# Nanobody mutations against coactosin-like protein

The starting design is a 120-residue nanobody (VHH) that sits against a helix and the following loop of human coactosin-like protein.

Target: ATKIDKEACRAAYNLVRDDGSAVIWVTFKYDGSTIVPGEQGAEYQHFIQQCTDDVRLFAFVRFTTGDAMSKRSKFALITWIGENVSGLQRAKTGTDKTLVKEVVQNFAKEFVISDRKELEEDFIKSELKKAGGANYDAQTE

Starting design: QVQLVESGGGLVQAGGSLRLSCAASGSISSILQMGWYRQAPGKQRELVAAILSGGSTAYGDFVKGRFTISRGNAKNTVYLQMNSLSVEDTAVYYCAALLSVPRGRIATYWGQGTQVTVSS

Modelled complex:
């Protein structure tokens, strides 16, 4: 059964959430049957470079929106499943995200992505604005 | 418990250079990230440069090409080489260190800040 190194993964999660941190994304990867922290970075394009066709991973990512006078941060949990990942591993990754959510508890929206076009920053930001705005206004909840 | 000591700020002419340094002392084995932020009057604090424990670096969009962050041999000291300075770089520059503490928590420590003033 898949396991997760909760303490290490929570530190990675909290590093991204920390307002004083330059790290805006971390990945969680498989090391055998255990989910552990993977890579981390400060540039979104470098995260996209991690998401190749033969890779499956989870990521916690901070997106900053707004103008220079009023910046806001929104967080996403992204499950990337490359197109060359086997059907068995794809299904396993889908169920294993429950373990990641035991550690990554506060985010605006989760995404399951296999198409690199859906990783584009503007697309994600648009989806995060829709989820946050609609849910926060109480009229939609 | 980490203490951060900044040095190297001051007054410089536009087009000039400065080198900032920040030394961390105390419980430094837990440091995950060190870096520099700046804040000008009336503006939000913004990232200048950071270096991660694995050696990767990050820069604010306004900095690319002009400033370089580096780390000393002991990994408890970081330097910021600032070249081609302009009046828009005038700000208080703060050193920050992010530490891992028990239960997956992050503690952030800030230096007192060093003034950088760029005259035209």

Numbering is sequential along each chain, not an antibody scheme. The binder's CDR3 follows the helix: the backbones of Arg103 and Gly104 hydrogen-bond to target Glu7 and Asn14, and Ile106 rests against target Asn14 and Leu15. Binder Gln33, Tyr37, Leu47, Leu52, Leu98 and Thr108 meet the target loop from Asp18 to Val23.

All structures and binding effects here are computed predictions, not experimental results. Each design is made from, and compared with, the best so far, called the baseline.

## Serine 100 to alanine

Mutating serine 100 to alanine leaves predicted affinity about as is. Neither residue keeps a target contact at this CDR3 position. A backbone hydrogen bond appears between binder Gly104 and target Ala11 without evident benefit, and serine stays.

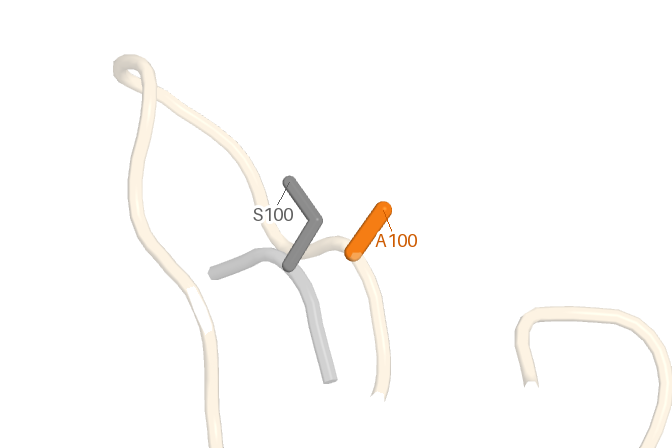
Serine 100 to alanine, with the old side chain gray and the new orange; target residues, blue in close-ups, are too distant to appear. Dashes in these pictures mark polar contacts in a single prediction; only those that persist from model to model count as bonds in the text.

## Glycine 104 to tryptophan

The binder is modified through glycine 104 to tryptophan, and its predicted affinity falls sharply. The glycine backbone bonds to target Asn14, whereas the mutant cannot be placed reliably. There may be no room for a large ring so near the helix, or CDR3 may need glycine's flexibility.

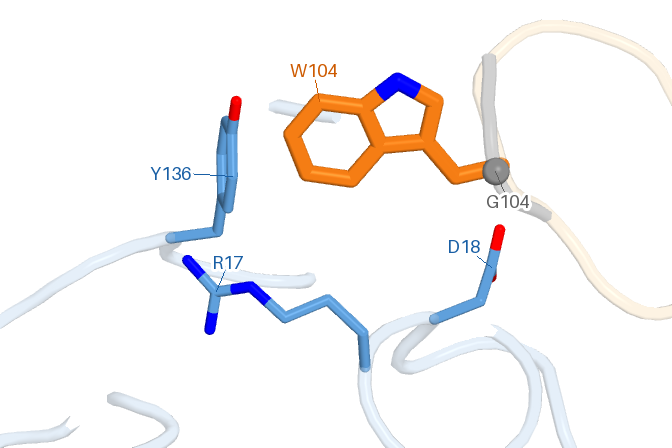
Glycine 104 to tryptophan, with the old binder overlaid on the new pose, near target Arg17, Asp18 and Tyr136.

## Leucine 98 to lysine

With leucine 98 to lysine included, the binder is expected to outbind the baseline. Lysine keeps this CDR3 position's packing against target Asp18, Gly20 and Ser21, reaches Leu15, and forms a salt bridge with Asp18. Binder Ile106 also gains target Ala11. Longer reach and complementary charge could each contribute. This design becomes the baseline.

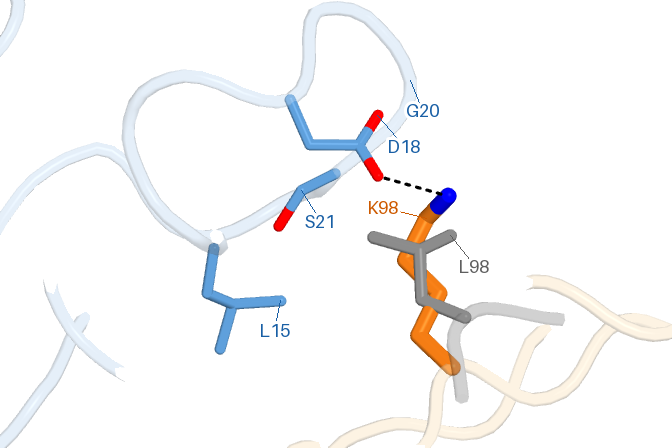
Leucine 98 to lysine, with target Leu15, Asp18, Gly20 and Ser21.

## Glycine 104 to methionine and isoleucine 106 to leucine

Following glycine 104 to methionine and isoleucine 106 to leucine, the modelled complex is far less stable. The original pair holds the target helix at Ala11, Asn14 and Leu15; the mutant has no dependable binding position. Losing glycine is a plausible cause, given the tryptophan result, but the two effects cannot be separated.

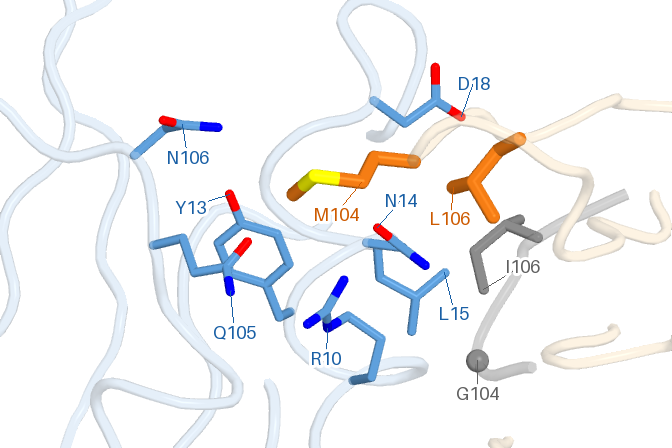
Glycine 104 to methionine and isoleucine 106 to leucine, with target residues including Asn14, Leu15 and Asp18.

## Leucine 52 to asparagine and isoleucine 106 to leucine

Combining leucine 52 to asparagine with isoleucine 106 to leucine greatly weakens predicted affinity. In the baseline, Leu52 of CDR2 lies against target Val23, Gln40 and Gly41, while binder Ile106 covers the helix. With one contact made polar and the other reshaped, the pose becomes uncertain. Either mutation could be responsible.

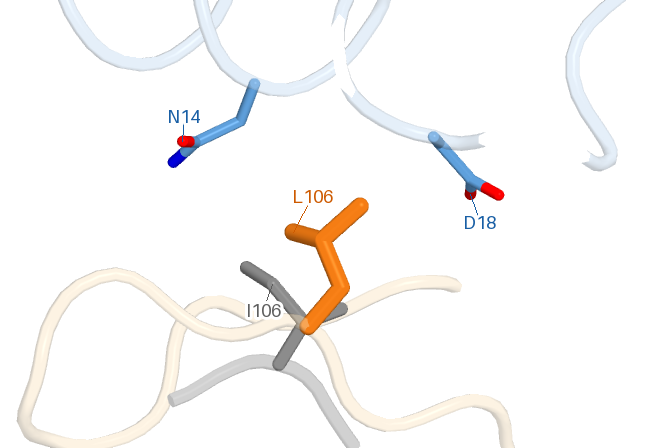
Isoleucine 106 to leucine, with the old binder overlaid on the new pose, near target Asn14 and Asp18.

## Serine 29 to phenylalanine

CDR1 is altered through serine 29 to phenylalanine, and predicted affinity holds steady. Neither side chain makes lasting contact with the target. Elsewhere, binder Tyr37 gains some packing while Leu52 and Lys98 lose some. The mutation is not kept.

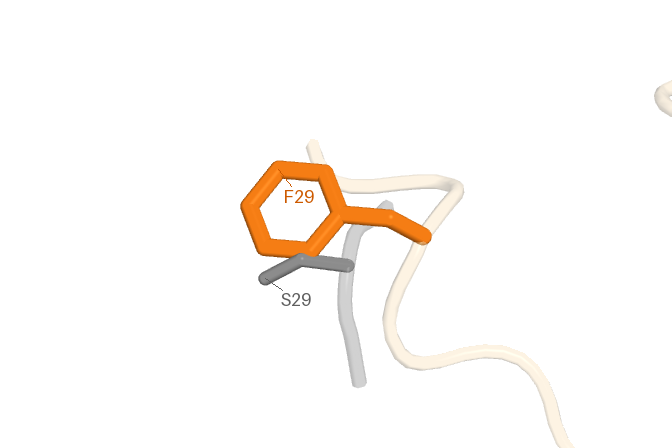
Serine 29 to phenylalanine, with no target residue near enough to draw.

## Leucine 52 to tyrosine

As long as it carries leucine 52 to tyrosine, the binder is predicted to fall far short of the baseline. Leucine's fit against target Val23, Gln40 and Gly41 gives way to an unresolved pose, suggesting that this patch does not accommodate a larger, rigid ring.

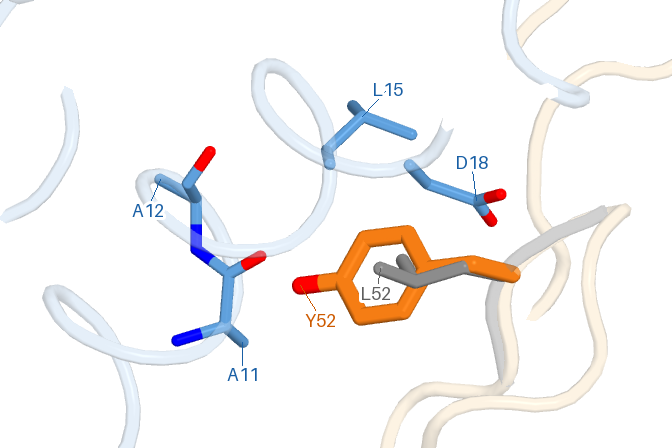
Leucine 52 to tyrosine, with the old binder overlaid on the new pose, near target Ala11, Ala12, Leu15 and Asp18.

## Leucine 32 to alanine and leucine 52 to asparagine

After leucine 32 to alanine and leucine 52 to asparagine, the computed complex is much less stable. The leucines had covered target Leu15 and the Val23 patch respectively, and no trustworthy pose remains. Lost hydrophobic packing is a likely reason, though neither mutation is isolated.

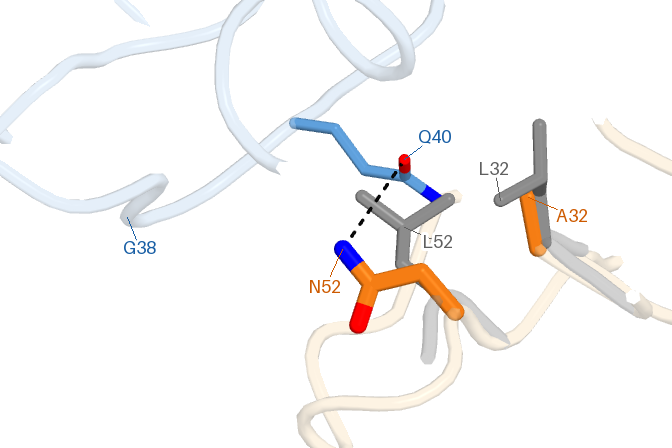
Leucine 32 to alanine and leucine 52 to asparagine, with the old binder overlaid on the new pose, near target Gly38 and Gln40.

## Arginine 105 to serine

Mutating arginine 105 to serine severely weakens predicted affinity. Both residues only graze target Asn14, so direct contact does not explain it. The binder shifts, however, and its Gln33 loses hydrogen bonds to target Ser21 and Ala22. Arginine may help maintain the shape of CDR3.

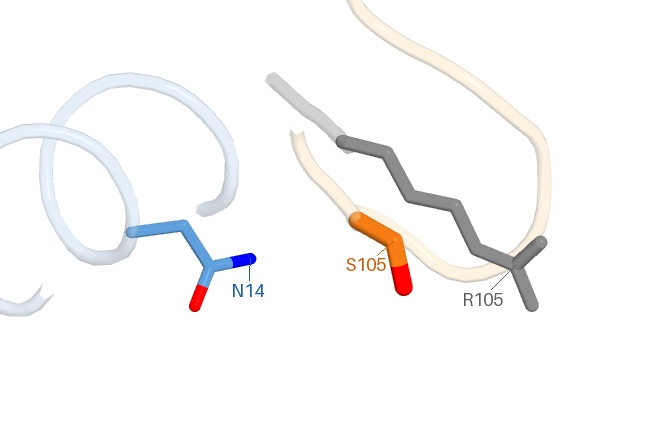
Arginine 105 to serine, with target Asn14.

## Leucine 32 to valine and leucine 52 to threonine

The binder is changed through leucine 32 to valine and leucine 52 to threonine, and its computed affinity drops steeply. Valine still meets target Leu15, but threonine keeps only target Val23. Binder Ser56 picks up target Gln40 and Gly41, while binder Lys98 and Ile106 lose some helix packing. The shorter side chains may seat the binder less well.

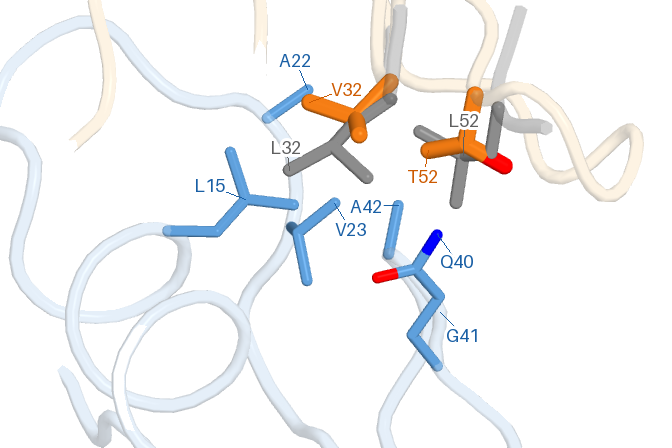
Leucine 32 to valine and leucine 52 to threonine, with target residues including Leu15, Val23, Gln40 and Gly41.

## Alanine 58 to arginine

With alanine 58 to arginine included, the binder is expected to underperform the baseline. This CDR2 alanine just brushes target Ala22 and Ala42, and arginine hydrogen-bonds to both backbones. However, binder Lys98 loses packing against target Leu15 and Asp18, and binder Leu52 loses target Gln40. The new bonds apparently do not repay those losses.

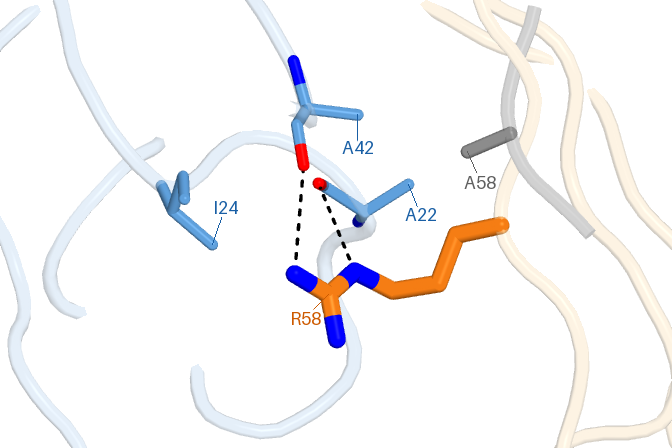
Alanine 58 to arginine, with target Ala22, Ile24 and Ala42.

## Glutamine 33 to histidine

Following glutamine 33 to histidine, the modelled complex is far less stable. This CDR1 glutamine hydrogen-bonds to target Ser21 and the Ala22 backbone, whereas histidine only leans on target Leu15. Its ring probably cannot reproduce the flexible amide's bonding geometry.

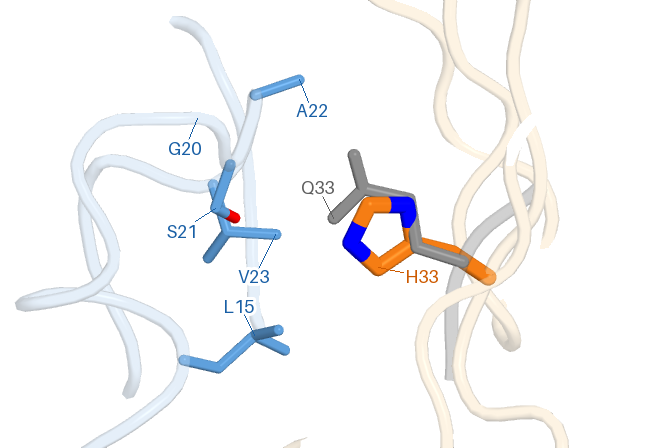
Glutamine 33 to histidine, with target Leu15 and Gly20 through Val23.

## Isoleucine 106 to valine

Changing isoleucine 106 to valine leaves predicted affinity essentially unchanged. Valine, also branched at its beta carbon, still covers target Ala11, Asn14 and Leu15, so the extra carbon seems dispensable. The baseline retains isoleucine.

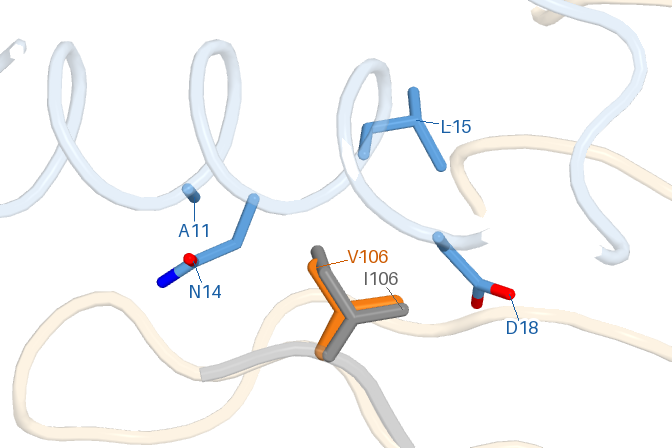
Isoleucine 106 to valine, with target Ala11, Asn14, Leu15 and Asp18.

## Threonine 108 to lysine

CDR3 is modified through threonine 108 to lysine, and predicted affinity falls a long way. Threonine lightly touches target Asp18 in the baseline, and the mutant finds no convincing pose despite the complementary charge. A long cation may crowd this spot or repel binder Lys98.

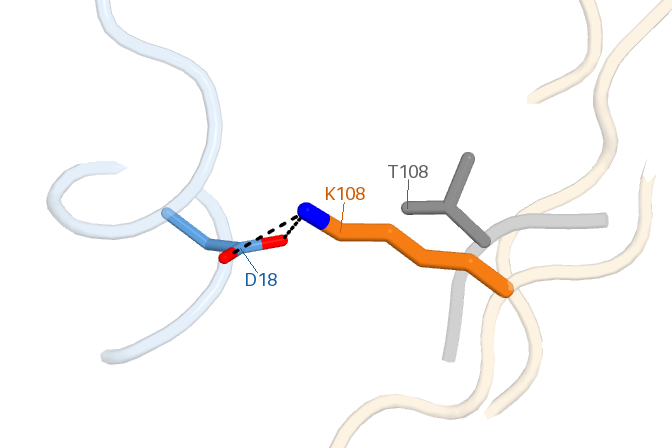
Threonine 108 to lysine, with target Asp18.

## Arginine 103 to glycine

With arginine 103 to glycine in place, the binder is predicted to track the baseline closely. The hydrogen bond to target Glu7 comes from the backbone and survives, which probably explains the tolerance. Arginine stays.

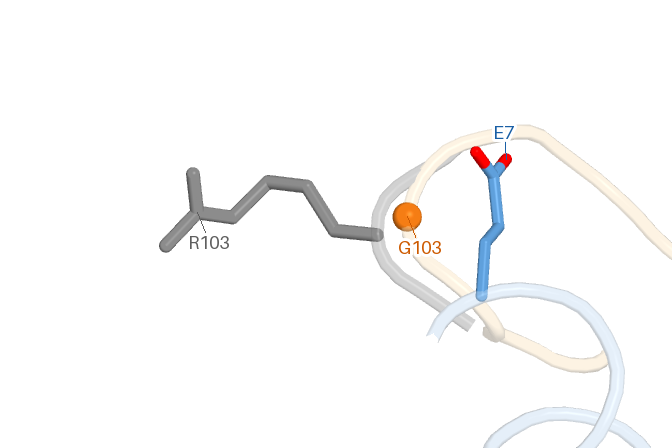
Arginine 103 to glycine, with target Glu7.

## Lysine 98 to phenylalanine

Following lysine 98 to phenylalanine, the modelled complex is more stable. The ring gives up the salt bridge but still meets target Leu15, Asp18, Gly20 and Ser21, and binder Leu47 gains target Ala22. Charge therefore appears unnecessary here, perhaps because a nonpolar group costs less to bury. This design becomes the baseline.

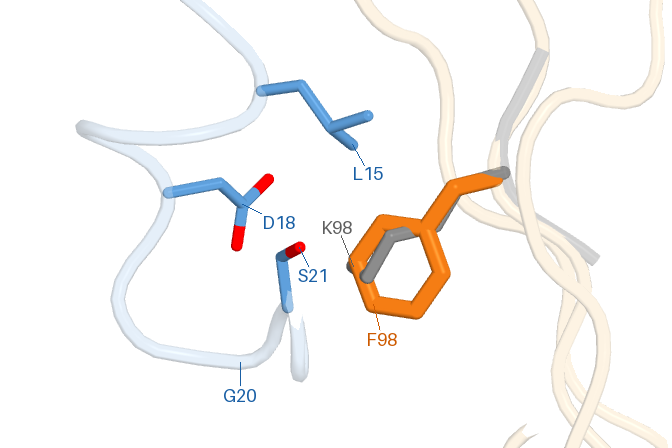
Lysine 98 to phenylalanine, with target Leu15, Asp18, Gly20 and Ser21.

## Isoleucine 28 to threonine

Mutating isoleucine 28 to threonine leaves computed affinity about where it was. Neither residue engages the target steadily from this CDR1 position, although binder Leu47 loses target Ala22. The mutation is not carried forward.

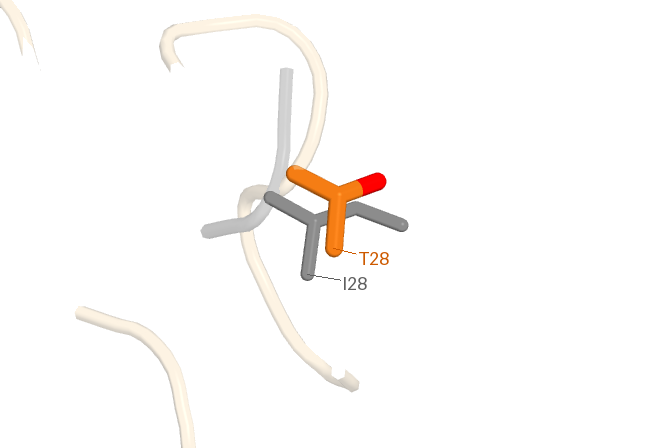
Isoleucine 28 to threonine, with no target residue near enough to draw.

## Phenylalanine 98 to valine and valine 101 to leucine

The binder is modified through phenylalanine 98 to valine and valine 101 to leucine, and its predicted affinity rises. Val98 keeps only target Ser21, and position 101 goes from grazing target Glu7 to no lasting contact. Meanwhile, binder Ile106 reaches target Asp18, and binder Thr108 hydrogen-bonds to that aspartate and rests against target Gly20. Binder Leu32, Gln33 and Leu52 lose some packing. CDR3 may settle better against the loop, but neither mutation can be credited alone. Both are kept.

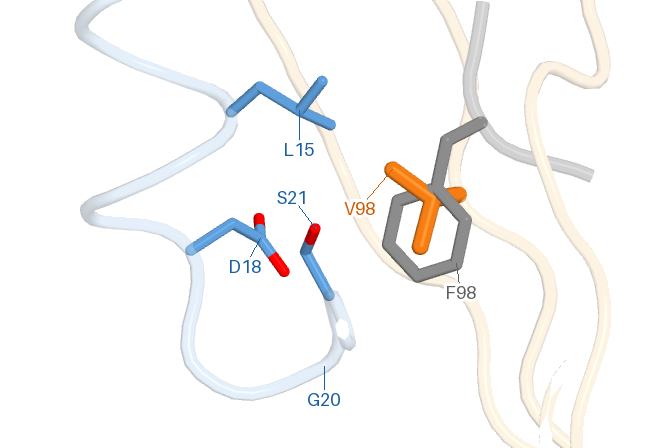
Phenylalanine 98 to valine, with target Leu15, Asp18, Gly20 and Ser21.

## Leucine 98 to valine and valine 101 to leucine: the net change

This last design is the best overall and is predicted to bind far better than the start. Its confidently modelled interface includes framework contacts: binder Tyr37 and Trp110 meet target Gly20, binder Leu47 meets target Ala22, and binder Gln44 hydrogen-bonds to the backbone of target Lys71.

Final design: QVQLVESGGGLVQAGGSLRLSCAASGSISSILQMGWYRQAPGKQRELVAAILSGGSTAYGDFVKGRFTISRGNAKNTVYLQMNSLSVEDTAVYYCAAVLSLPRGRIATYWGQGTQVTVSS

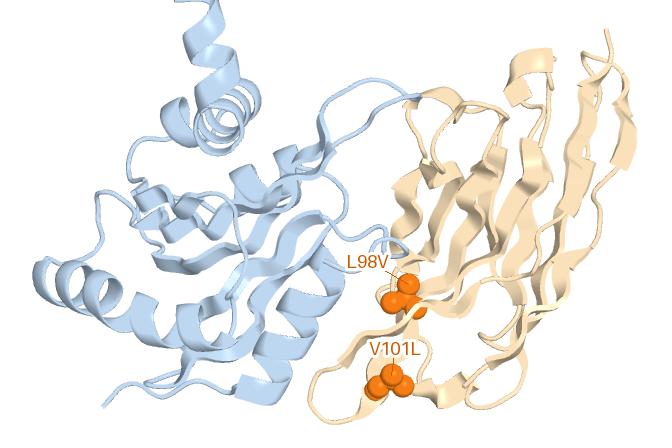
The final complex, with the target pale blue, the binder pale orange and side chains that differ from the start as orange spheres.

Along the target helix, the predictions favor a binder with glycine at 104, arginine at 105, and isoleucine or valine at 106. Against the target loop, they favor glutamine at 33 for hydrogen bonding, leucine at 52 for hydrophobic packing, and a small polar threonine at 108 beside target Asp18. Binder position 98 rewards adjustment and needs no charge: phenylalanine does well, and valine paired with Leu101 does best.

The mutations tried at binder positions 28, 29, 100 and 103 make little difference. The predictions argue against bulk at 104, polar or aromatic replacements at 52, histidine at 33, serine at 105, and long positive side chains at 58 or 108.